# Nanobody design review: a Penicillium Copia-like protein

The target was the retrotransposon Copia-like N-terminal domain-containing protein from Penicillium.

Target sequence: MDSESGHPKLIRTNYHSWRLDAEVQLIGIGALGIVEGTEPVPEIPITTRAAEITTYTQSVKDYRQAREKAIQWIWNHIHSDFHSIVAAVRRDPRDMWLELERRLDAVCPFHYDYNWINDELPEG

Starting nanobody, numbered sequentially along the chain: EVKLVESGGGLVQPGGSLRLSCAASGSSVIIYEMGWYRQTPGKQRDLVADINFFGVIKYGDSVKGRFTISRDNTKNTVYLQMNSLKPEDTAVYYCYGEDTEVYDYWGQGTQVTVSS

In silico complex, binder last:
Amino acid sequence: MDSESGHPKLIRTNYHSWRLDAEVQLIGIGALGIVEGTEPVPEIPITTRAAEITTYTQSVKDYRQAREKAIQWIWNHIHSDFHSIVAAVRRDPRDMWLELERRLDAVCPFHYDYNWINDELPEG
Amino acid sequence: EVKLVESGGGLVQPGGSLRLSCAASGSSVIIYEMGWYRQTPGKQRDLVADINFFGVIKYGDSVKGRFTISRDNTKNTVYLQMNSLKPEDTAVYYCYGEDTEVYDYWGQGTQVTVSS
Repeated sequence: MDSESGHPKLIRTNYHSWRLDAEVQLIGIGALGIVEGTEPVPEIPITTRAAEITTYTQSVKDYRQAREKAIQWIWNHIHSDFHSIVAAVRRDPRDMWLELERRLDAVCPFHYDYNWINDELPEG
Repeated sequence: EVKLVESGGGLVQPGGSLRLSCAASGSSVIIYEMGWYRQTPGKQRDLVADINFFGVIKYGDSVKGRFTISRDNTKNTVYLQMNSLKPEDTAVYYCYGEDTEVYDYWGQGTQVTVSS
């Protein structure tokens, strides 16, 4: 049975395939740059000119909207077991994305000739 | 995390004055814009005044000439001097802030009541 969006939610074992699909979906909603940290935050204007302040205000509105879309997308495409993980960081899609990466990408080192499955840290 | 704490509200007679203060704490970045909104029951929050980090000010039409906003960047504090108060200025006044990462913050509000 497919998920609501037709894309599987993140679970402990599908991080790499989930991430590739997530990047495609985030491009589609204009939010990949927000999540990857490549979308520049609107720079505060060092000016008193009304036109430049107005342009900044619109840029802030657009940026916040993209940030909220990214947050909602992530929340809706991770299994509920991970909601506490992303809620424990600042409500920011870059921070949420990095925390998921930290928890899931670094857990299972892969080696071509190496056949082990272990979600615990090896003893030193 | 950023916290905005208002003070200075209360009861005052028409024609009187009040000064509101709002201090921001807990921010690791500059609070670029600070200001005040007000709300009466059943209505939306309306802009009263805001002031950015470089001193650019905007006032709501109904308070222009009577209210003065200022800020102390070293204390992350914004002030609203309210003169010539009228009964229609009665509202809950909310402190507002926007940081340079474009997050916004609201205080819990302080009641201002202008009544004979």

Nothing was measured in a laboratory; every structure and outcome here was a computational prediction.

1. The first mutant carried Y32F/E101P/D104I, in the binder's CDR1 and CDR3. The starting design, which served as the baseline, could not be placed reliably on the target, so the original residues had no known partners. The mutant was predicted to be the weaker binder. It removed a hydroxyl and two negative charges, but its placement was also uncertain, and no contact explained the decline.

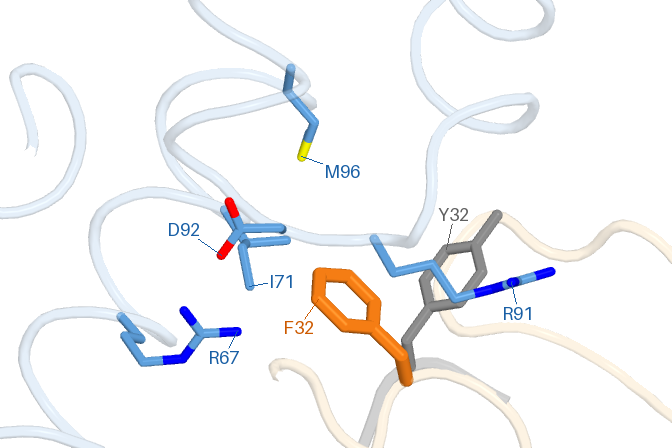
Binder Y32F with target R67, R91 and D92, showing the old side chain in gray, the new one in orange and target residues in blue. Each close-up shows one of several predicted models, with close polar atoms joined by dashes; a bond that most other predictions lack is treated as absent in the text.

2. F54R/E101R put arginines in place of a CDR2 aromatic ring and a CDR3 acid, neither with established contacts. The pair was judged likely to harm binding relative to the baseline. The added positive charge produced no dependable binding mode, and the two substitutions could not be assessed separately.

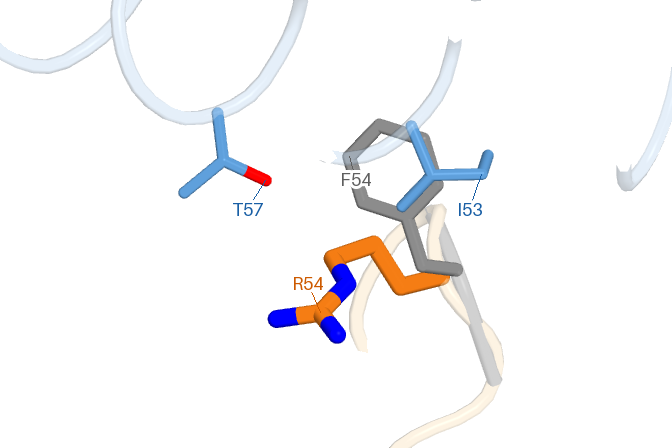
Binder F54R with target I53 and T57.

3. Y103S reduced a CDR3 tyrosine, whose partners were unknown, to a small polar residue. With this substitution made, the baseline was expected to remain the better binder. Losing the ring may have mattered, but the modelled complex was too uncertain to show how.

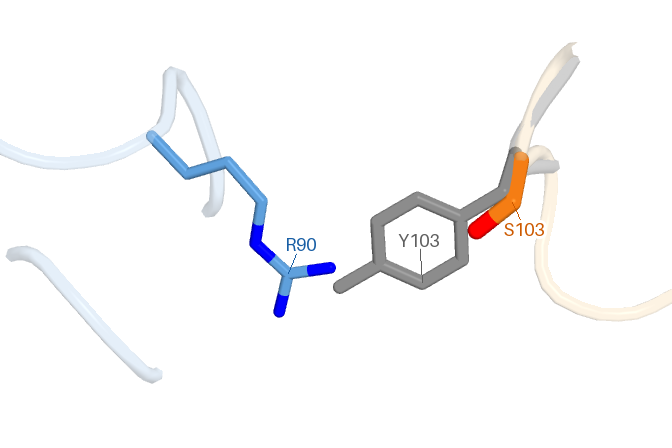
Binder Y103S with target R90.

4. F54P exchanged the CDR2 phenylalanine, still without defined contacts, for proline. Predicted binding deteriorated against the baseline. Proline restricts the backbone and removes an amide hydrogen, though no trustworthy structure tied either property to the result.

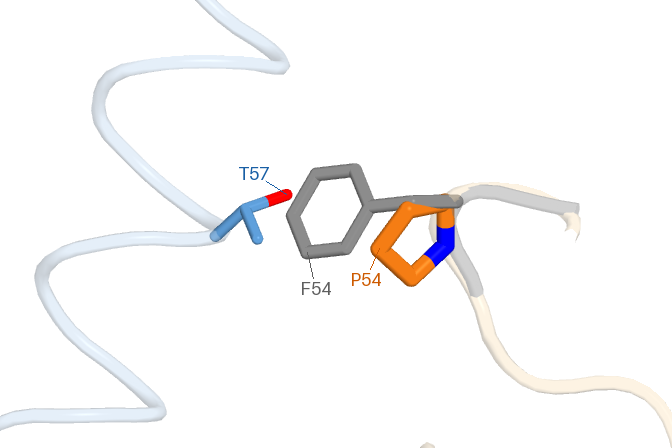
Binder F54P with target T57.

5. Y96H/T100V/Y103V replaced three hydroxyl-bearing CDR3 residues whose partners were unresolved. In the baseline, the combination seemed unfavorable to computed binding. The mutant found no settled position on the target, so the cause stayed open.

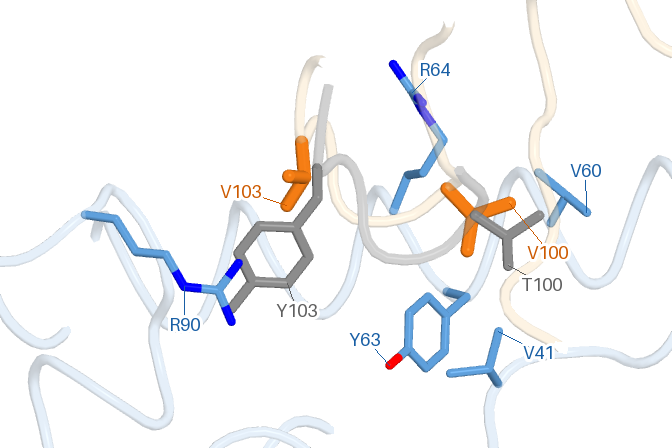
Binder T100V/Y103V with target V41, V60, Y63, R64 and R90.

6. E101T replaced the CDR3 glutamate, which had no assignable contacts, with a shorter neutral side chain. Built from the baseline, this mutant was modelled as the weaker binder. Its docking remained ambiguous and offered no explanation, and the starting sequence stayed in place.

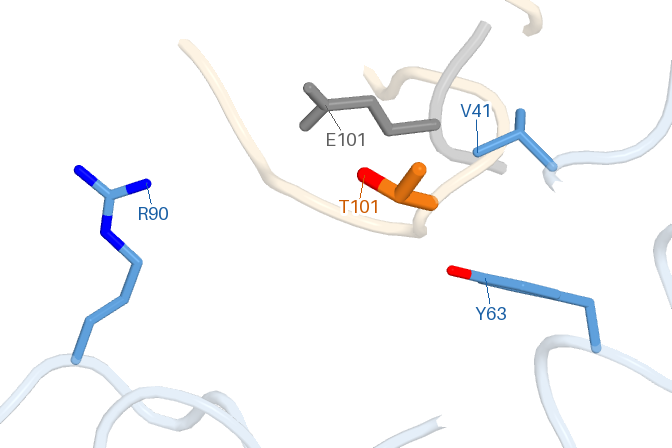
Binder E101T with target V41, Y63 and R90.

7. F54V traded the CDR2 phenylalanine, with no known partner, for a smaller branched hydrophobe. The substitution was predicted to benefit binding greatly, and the mutant became the baseline. The nanobody now had a credible pose, with its V54 resting against I46 in a target loop and its CDR3 reaching target R64 and R67. Valine probably fitted beside that loop more easily than phenylalanine. Smaller size alone seemed insufficient, since proline, with its constrained backbone, had done worse.

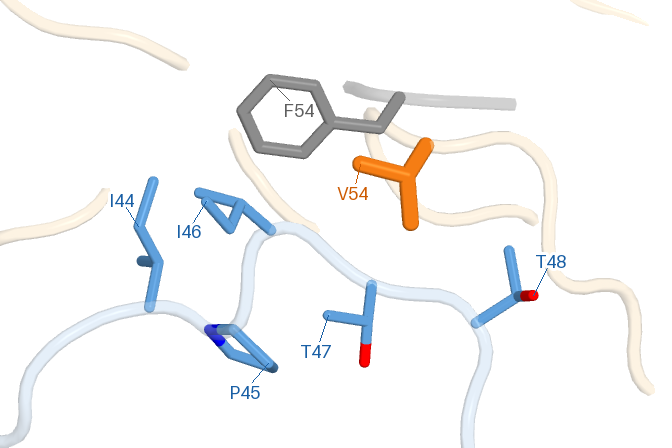
Binder F54V with the target loop from I44 to T48.

8. V56L/E101W/V102Q altered CDR2 and CDR3. Binder V56 had lain against target T48 and I53, and binder V102 against target V60, Y63 and R64. Binder E101 and V102 also made backbone hydrogen bonds to target R67. With these substitutions, the baseline was expected to be by far the better binder, and it was kept. The mutant no longer docked convincingly. Putting a polar glutamine on a largely hydrophobic patch was a plausible cause, although either of the other enlarged side chains could have contributed.

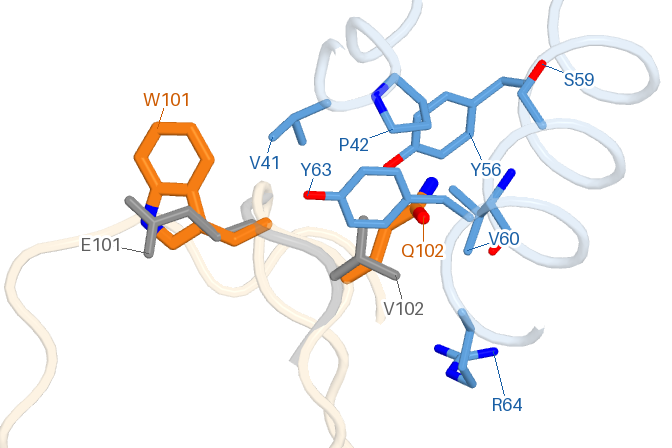
Binder E101W/V102Q with target V41, P42, V60, Y63 and R64.

9. V56Y/E98L changed the binder valine that touched target T48 and I53, along with a CDR3 glutamate that formed a salt bridge with target R64. Predicted binding improved over the baseline, and both substitutions were carried forward. Binder Y56 kept the valine's partners and added target A50, while binder L98 only grazed target V60 and R64. The salt bridge was apparently dispensable in this combination. Broader coverage by the ring may have helped, but neither substitution was tested alone.

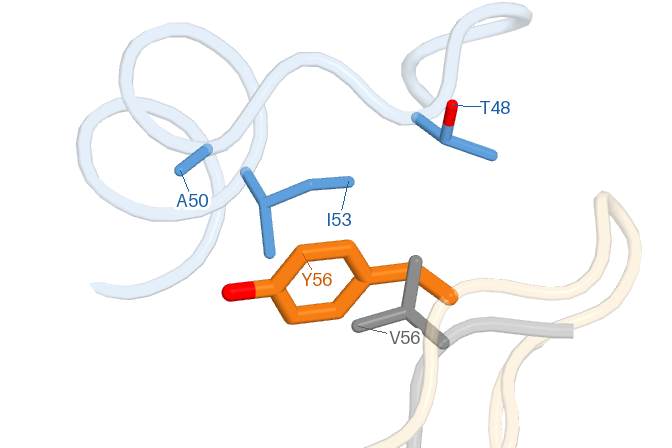
Binder V56Y with target T48, A50 and I53.

10. E101R reversed the charge of a CDR3 residue that held target R67 through a backbone hydrogen bond. It seemed inconsequential for modelled binding, and the baseline kept its glutamate. Binder R101 made the same bond, which probably explained the tolerance: a main-chain interaction can survive a change of side chain. The earlier penalty for threonine had arisen in a design without a defined pose, so this tolerance could not be assumed everywhere.

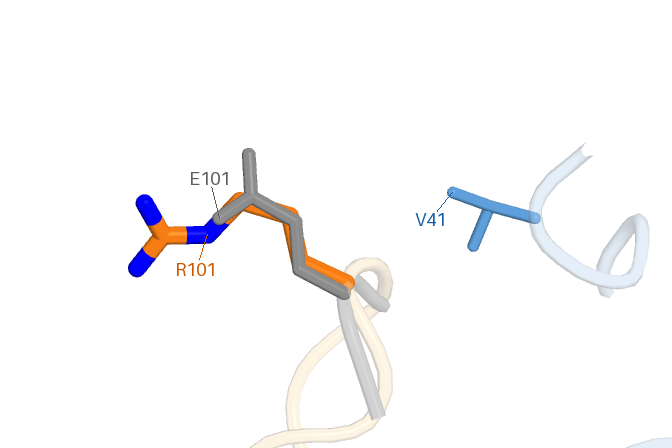
Binder E101R with target V41.

11. V54Y/Y56W/Y103I enlarged two CDR2 residues and removed a CDR3 ring. Binder V54 had touched target I46, and binder Y56 had covered target T48, A50 and I53. Binder Y103 had leaned on target R67 and R91, hydrogen bonding to the latter's backbone. The mutant was predicted to be a much weaker binder than the baseline. Its Y54 met target I44, P45 and I53 and bonded to the P45 backbone, while binder Y32 lost its hold on I44 and P45. Binder W56 retained only target I53, and binder I103 had no stable partner. Competition between tyrosines for one loop, or loss of the CDR3 anchor, could have accounted for the drop.

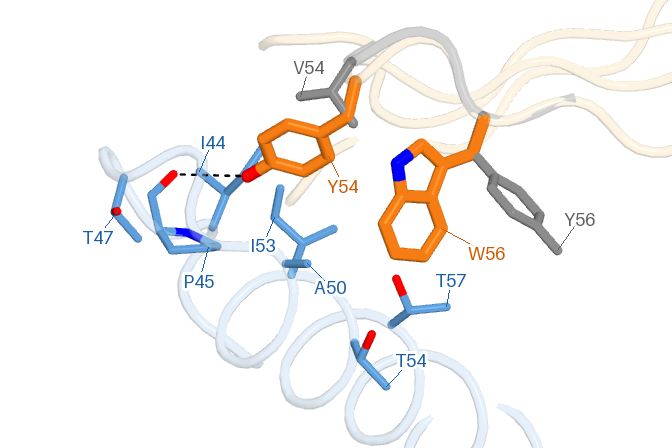
Binder V54Y/Y56W with target I44, P45, A50 and I53.

12. S28T/Y56V/E101Q touched all three CDRs. Binder S28 had no lasting contact, binder Y56 covered target T48, A50 and I53, and binder E101 made its backbone bond to target R67. The set was computed to be neutral for binding and was not adopted. Binder T28 remained unengaged, V56 kept only target T48, and Q101 brushed target V41 and R67. Meanwhile, binder Y103 shifted its packing from target R91 to R90 and gained a hydrogen bond there. Gains may have offset losses, or the tyrosine at binder position 56 may have offered little over valine.

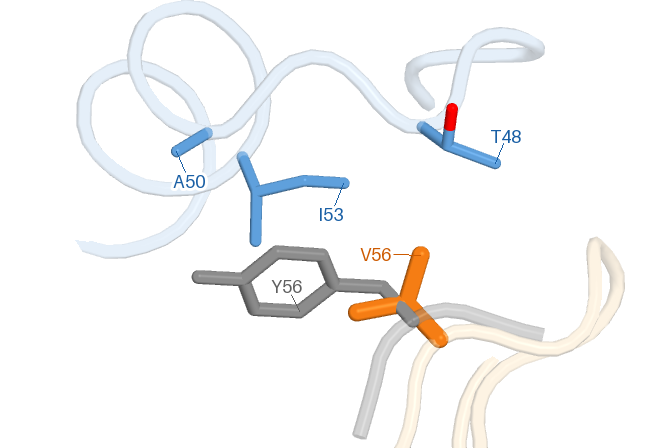
Binder Y56V with target T48, A50 and I53.

13. V54D/D104N/Y105H added an acid to CDR2 and removed one from CDR3. Binder V54 had sat against target I46. Binder D104 had formed salt bridges with target R64 and R91 and a backbone hydrogen bond to R91, which binder Y105 touched lightly. If adopted, the mutant was expected to fall far short of the baseline as a binder. It docked differently, leaving its D54 in marginal contact with target Y63, its N104 skimming target I53 and T57, and its H105 disengaged. A charge at a hydrophobic contact and the loss of charge pairing were both reasonable suspects.

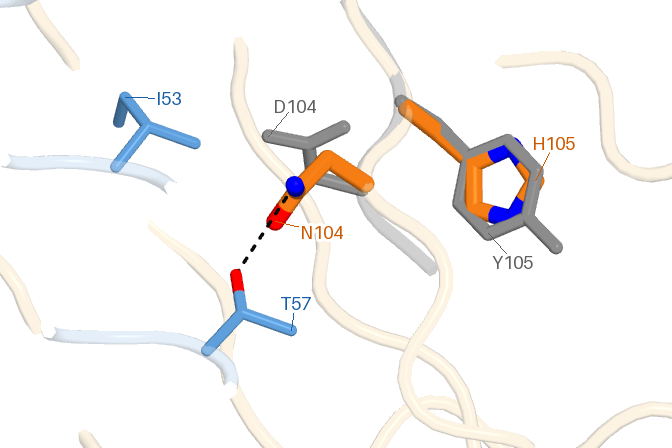
Binder D104N/Y105H with target I53 and T57.

14. Y32N/N52F/E101R removed a ring from CDR1, added one to CDR2 and repeated the CDR3 charge reversal. Binder Y32 had contacted target I44, P45 and Y56, with a hydrogen bond to the P45 backbone. Binder N52 had scarcely reached target I53, and binder E101 had its backbone bond to target R67. Computed binding improved, and this mutant became the baseline. Binder F52 settled against target P45, I53 and Y56, while binder N32 kept target I44 and hydrogen bonded to target Y56. Binder R101 preserved the backbone bond, V54 gained target P45, and V102 lost target V60. Phenylalanine plausibly filled a hydrophobic site between the target's loop and helix, with asparagine leaving it room, although this mutant could not separate their contributions.

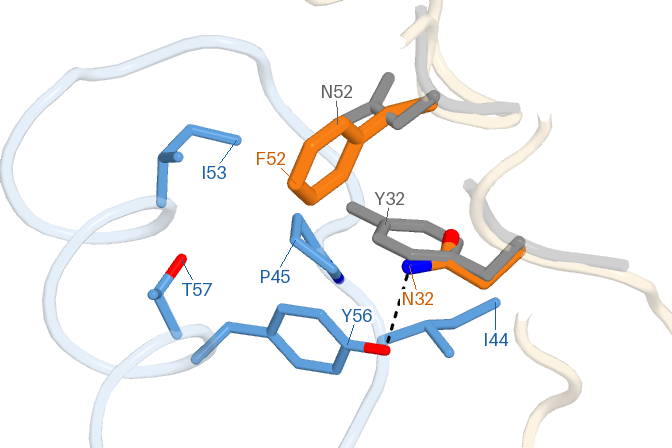
Binder Y32N/N52F with target I44, P45, I53 and Y56.

15. Y103F removed the hydroxyl from a CDR3 tyrosine that lay against target R67 and R91 and hydrogen bonded to target D92 and the R91 backbone. It appeared to make little difference to predicted binding, so the baseline retained tyrosine. Binder F103 lost those hydrogen bonds but rested against all three target residues. This suggested that the ring, which can lie along arginine side chains, mattered more than the hydroxyl.

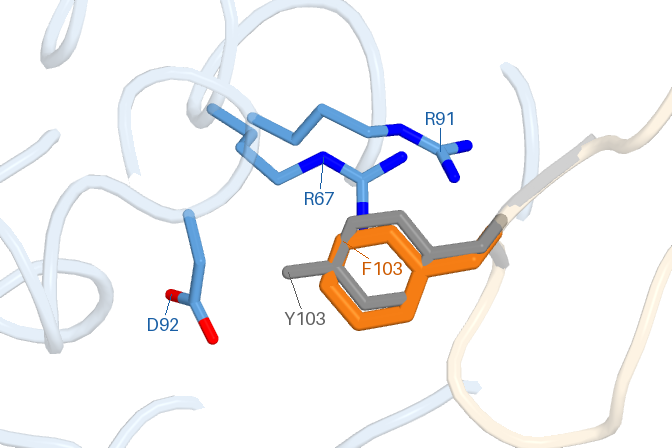
Binder Y103F with target R67, R91 and D92.

16. I30L/E33H/Y56R changed two peripheral CDR1 residues and a CDR2 contact. Binder I30 and E33 had only glanced off target I44 and target Y56, respectively, while the binder's own Y56 covered target T48 and I53. This mutant was modelled as a far weaker binder than the baseline. Binder L30 stayed marginal and H33 had no persistent contact. Binder R56 touched target A50 and I53 and bonded to the target T48 backbone. Binder V54 moved from target P45 toward T47 and T48, and binder V102 regained target V60. Arginine may have disturbed the seating of CDR2, but the contacts did not clearly explain so large a loss.

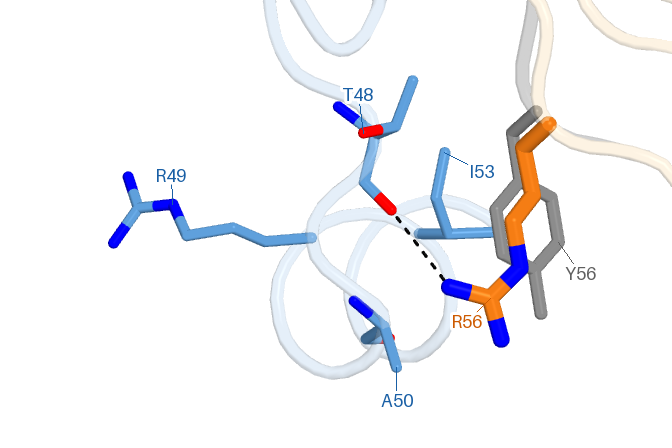
Binder Y56R with target T48, R49, A50 and I53.

17. F52T shortened the CDR2 residue that spanned target P45, I53 and Y56. It was predicted to be detrimental to binding, and the baseline stood. Binder T52 reached only target I44. Binder V54 lost target P45 and binder T100 lost target I44, although binder Y56 gained target A50. This single substitution supported a direct role for phenylalanine, probably because threonine was too small and polar to bridge the loop and helix.

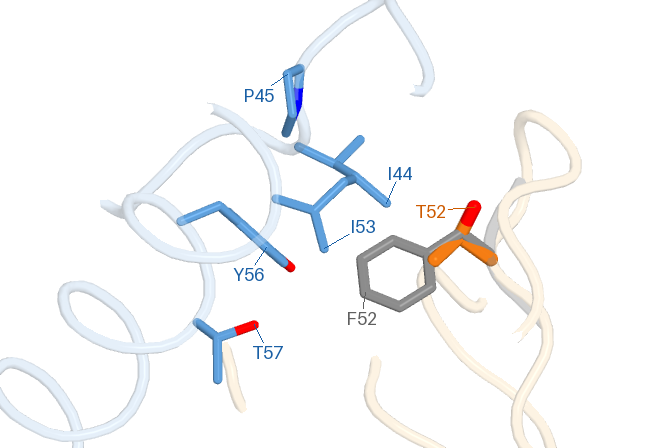
Binder F52T with target I44, P45, I53 and Y56.

18. Y103E/Y105Q replaced two CDR3 tyrosines. Binder Y103 had engaged target R67, R91 and D92, whereas binder Y105 had just reached R91. With both substituted, the baseline was expected to remain much the better binder. Binder E103 formed salt bridges with target R67 and R90 but sat near the like charge of target D92, and binder Q105 made no steady contact. The backbone hydrogen bonds from binder R101 and V102 to target R67 disappeared, as did that from binder D104 to target R91. The new charge pairs probably could not compensate for repulsion, lost ring packing and a loosened CDR3.

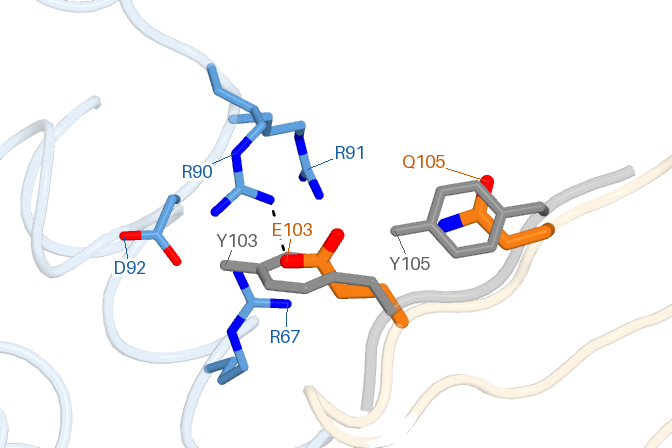
Binder Y103E/Y105Q with target R67, R90, R91 and D92.

The best design overall was mutant 14, carrying Y32N/N52F/F54V/V56Y/E98L/E101R. It was predicted to bind far better than the start, with moderate confidence in the modelled interface.

Final sequence: EVKLVESGGGLVQPGGSLRLSCAASGSSVIINEMGWYRQTPGKQRDLVADIFFVGYIKYGDSVKGRFTISRDNTKNTVYLQMNSLKPEDTAVYYCYGLDTRVYDYWGQGTQVTVSS

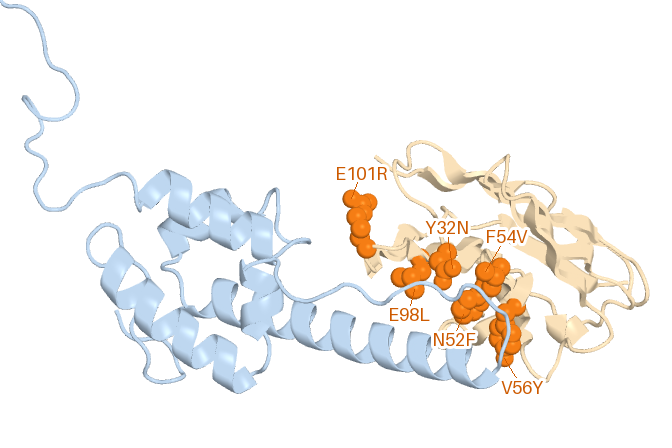
The final complex, with the target in pale blue, the binder in pale orange and side chains that differ from the start as orange spheres.

The predictions favored hydrophobic CDR2 side chains sized to fit the target's I44 to T48 loop and its helical I53 and Y56. The clearest evidence supported a compact valine at binder position 54 and a phenylalanine at 52, accompanied in the best design by a small polar N32. Binder position 56 accommodated tyrosine or valine. In CDR3, the preferred arrangement placed an aromatic ring at 103 against target R67 and R91, with its hydroxyl optional. It also retained a hydrophobic V102 against target P42 and Y63, an acidic D104 paired with target R91, and backbone hydrogen bonds from 101 and 102 to target R67. Binder Y96 added a hydrogen bond to target R64, and binder T100 touched target I44.

On the binder, the predictions argued against phenylalanine or proline at 54, threonine at 52 and loss of the ring at 103. Tyrosine or a charge at 54, leucine, tryptophan or arginine at 56, glutamine at 102 and removal of the acid at 104 were also disfavored, though only in combinations. Despite the target's many interface arginines, modelled binding followed well-fitted packing and intact CDR3 backbone bonds more closely than added salt bridges.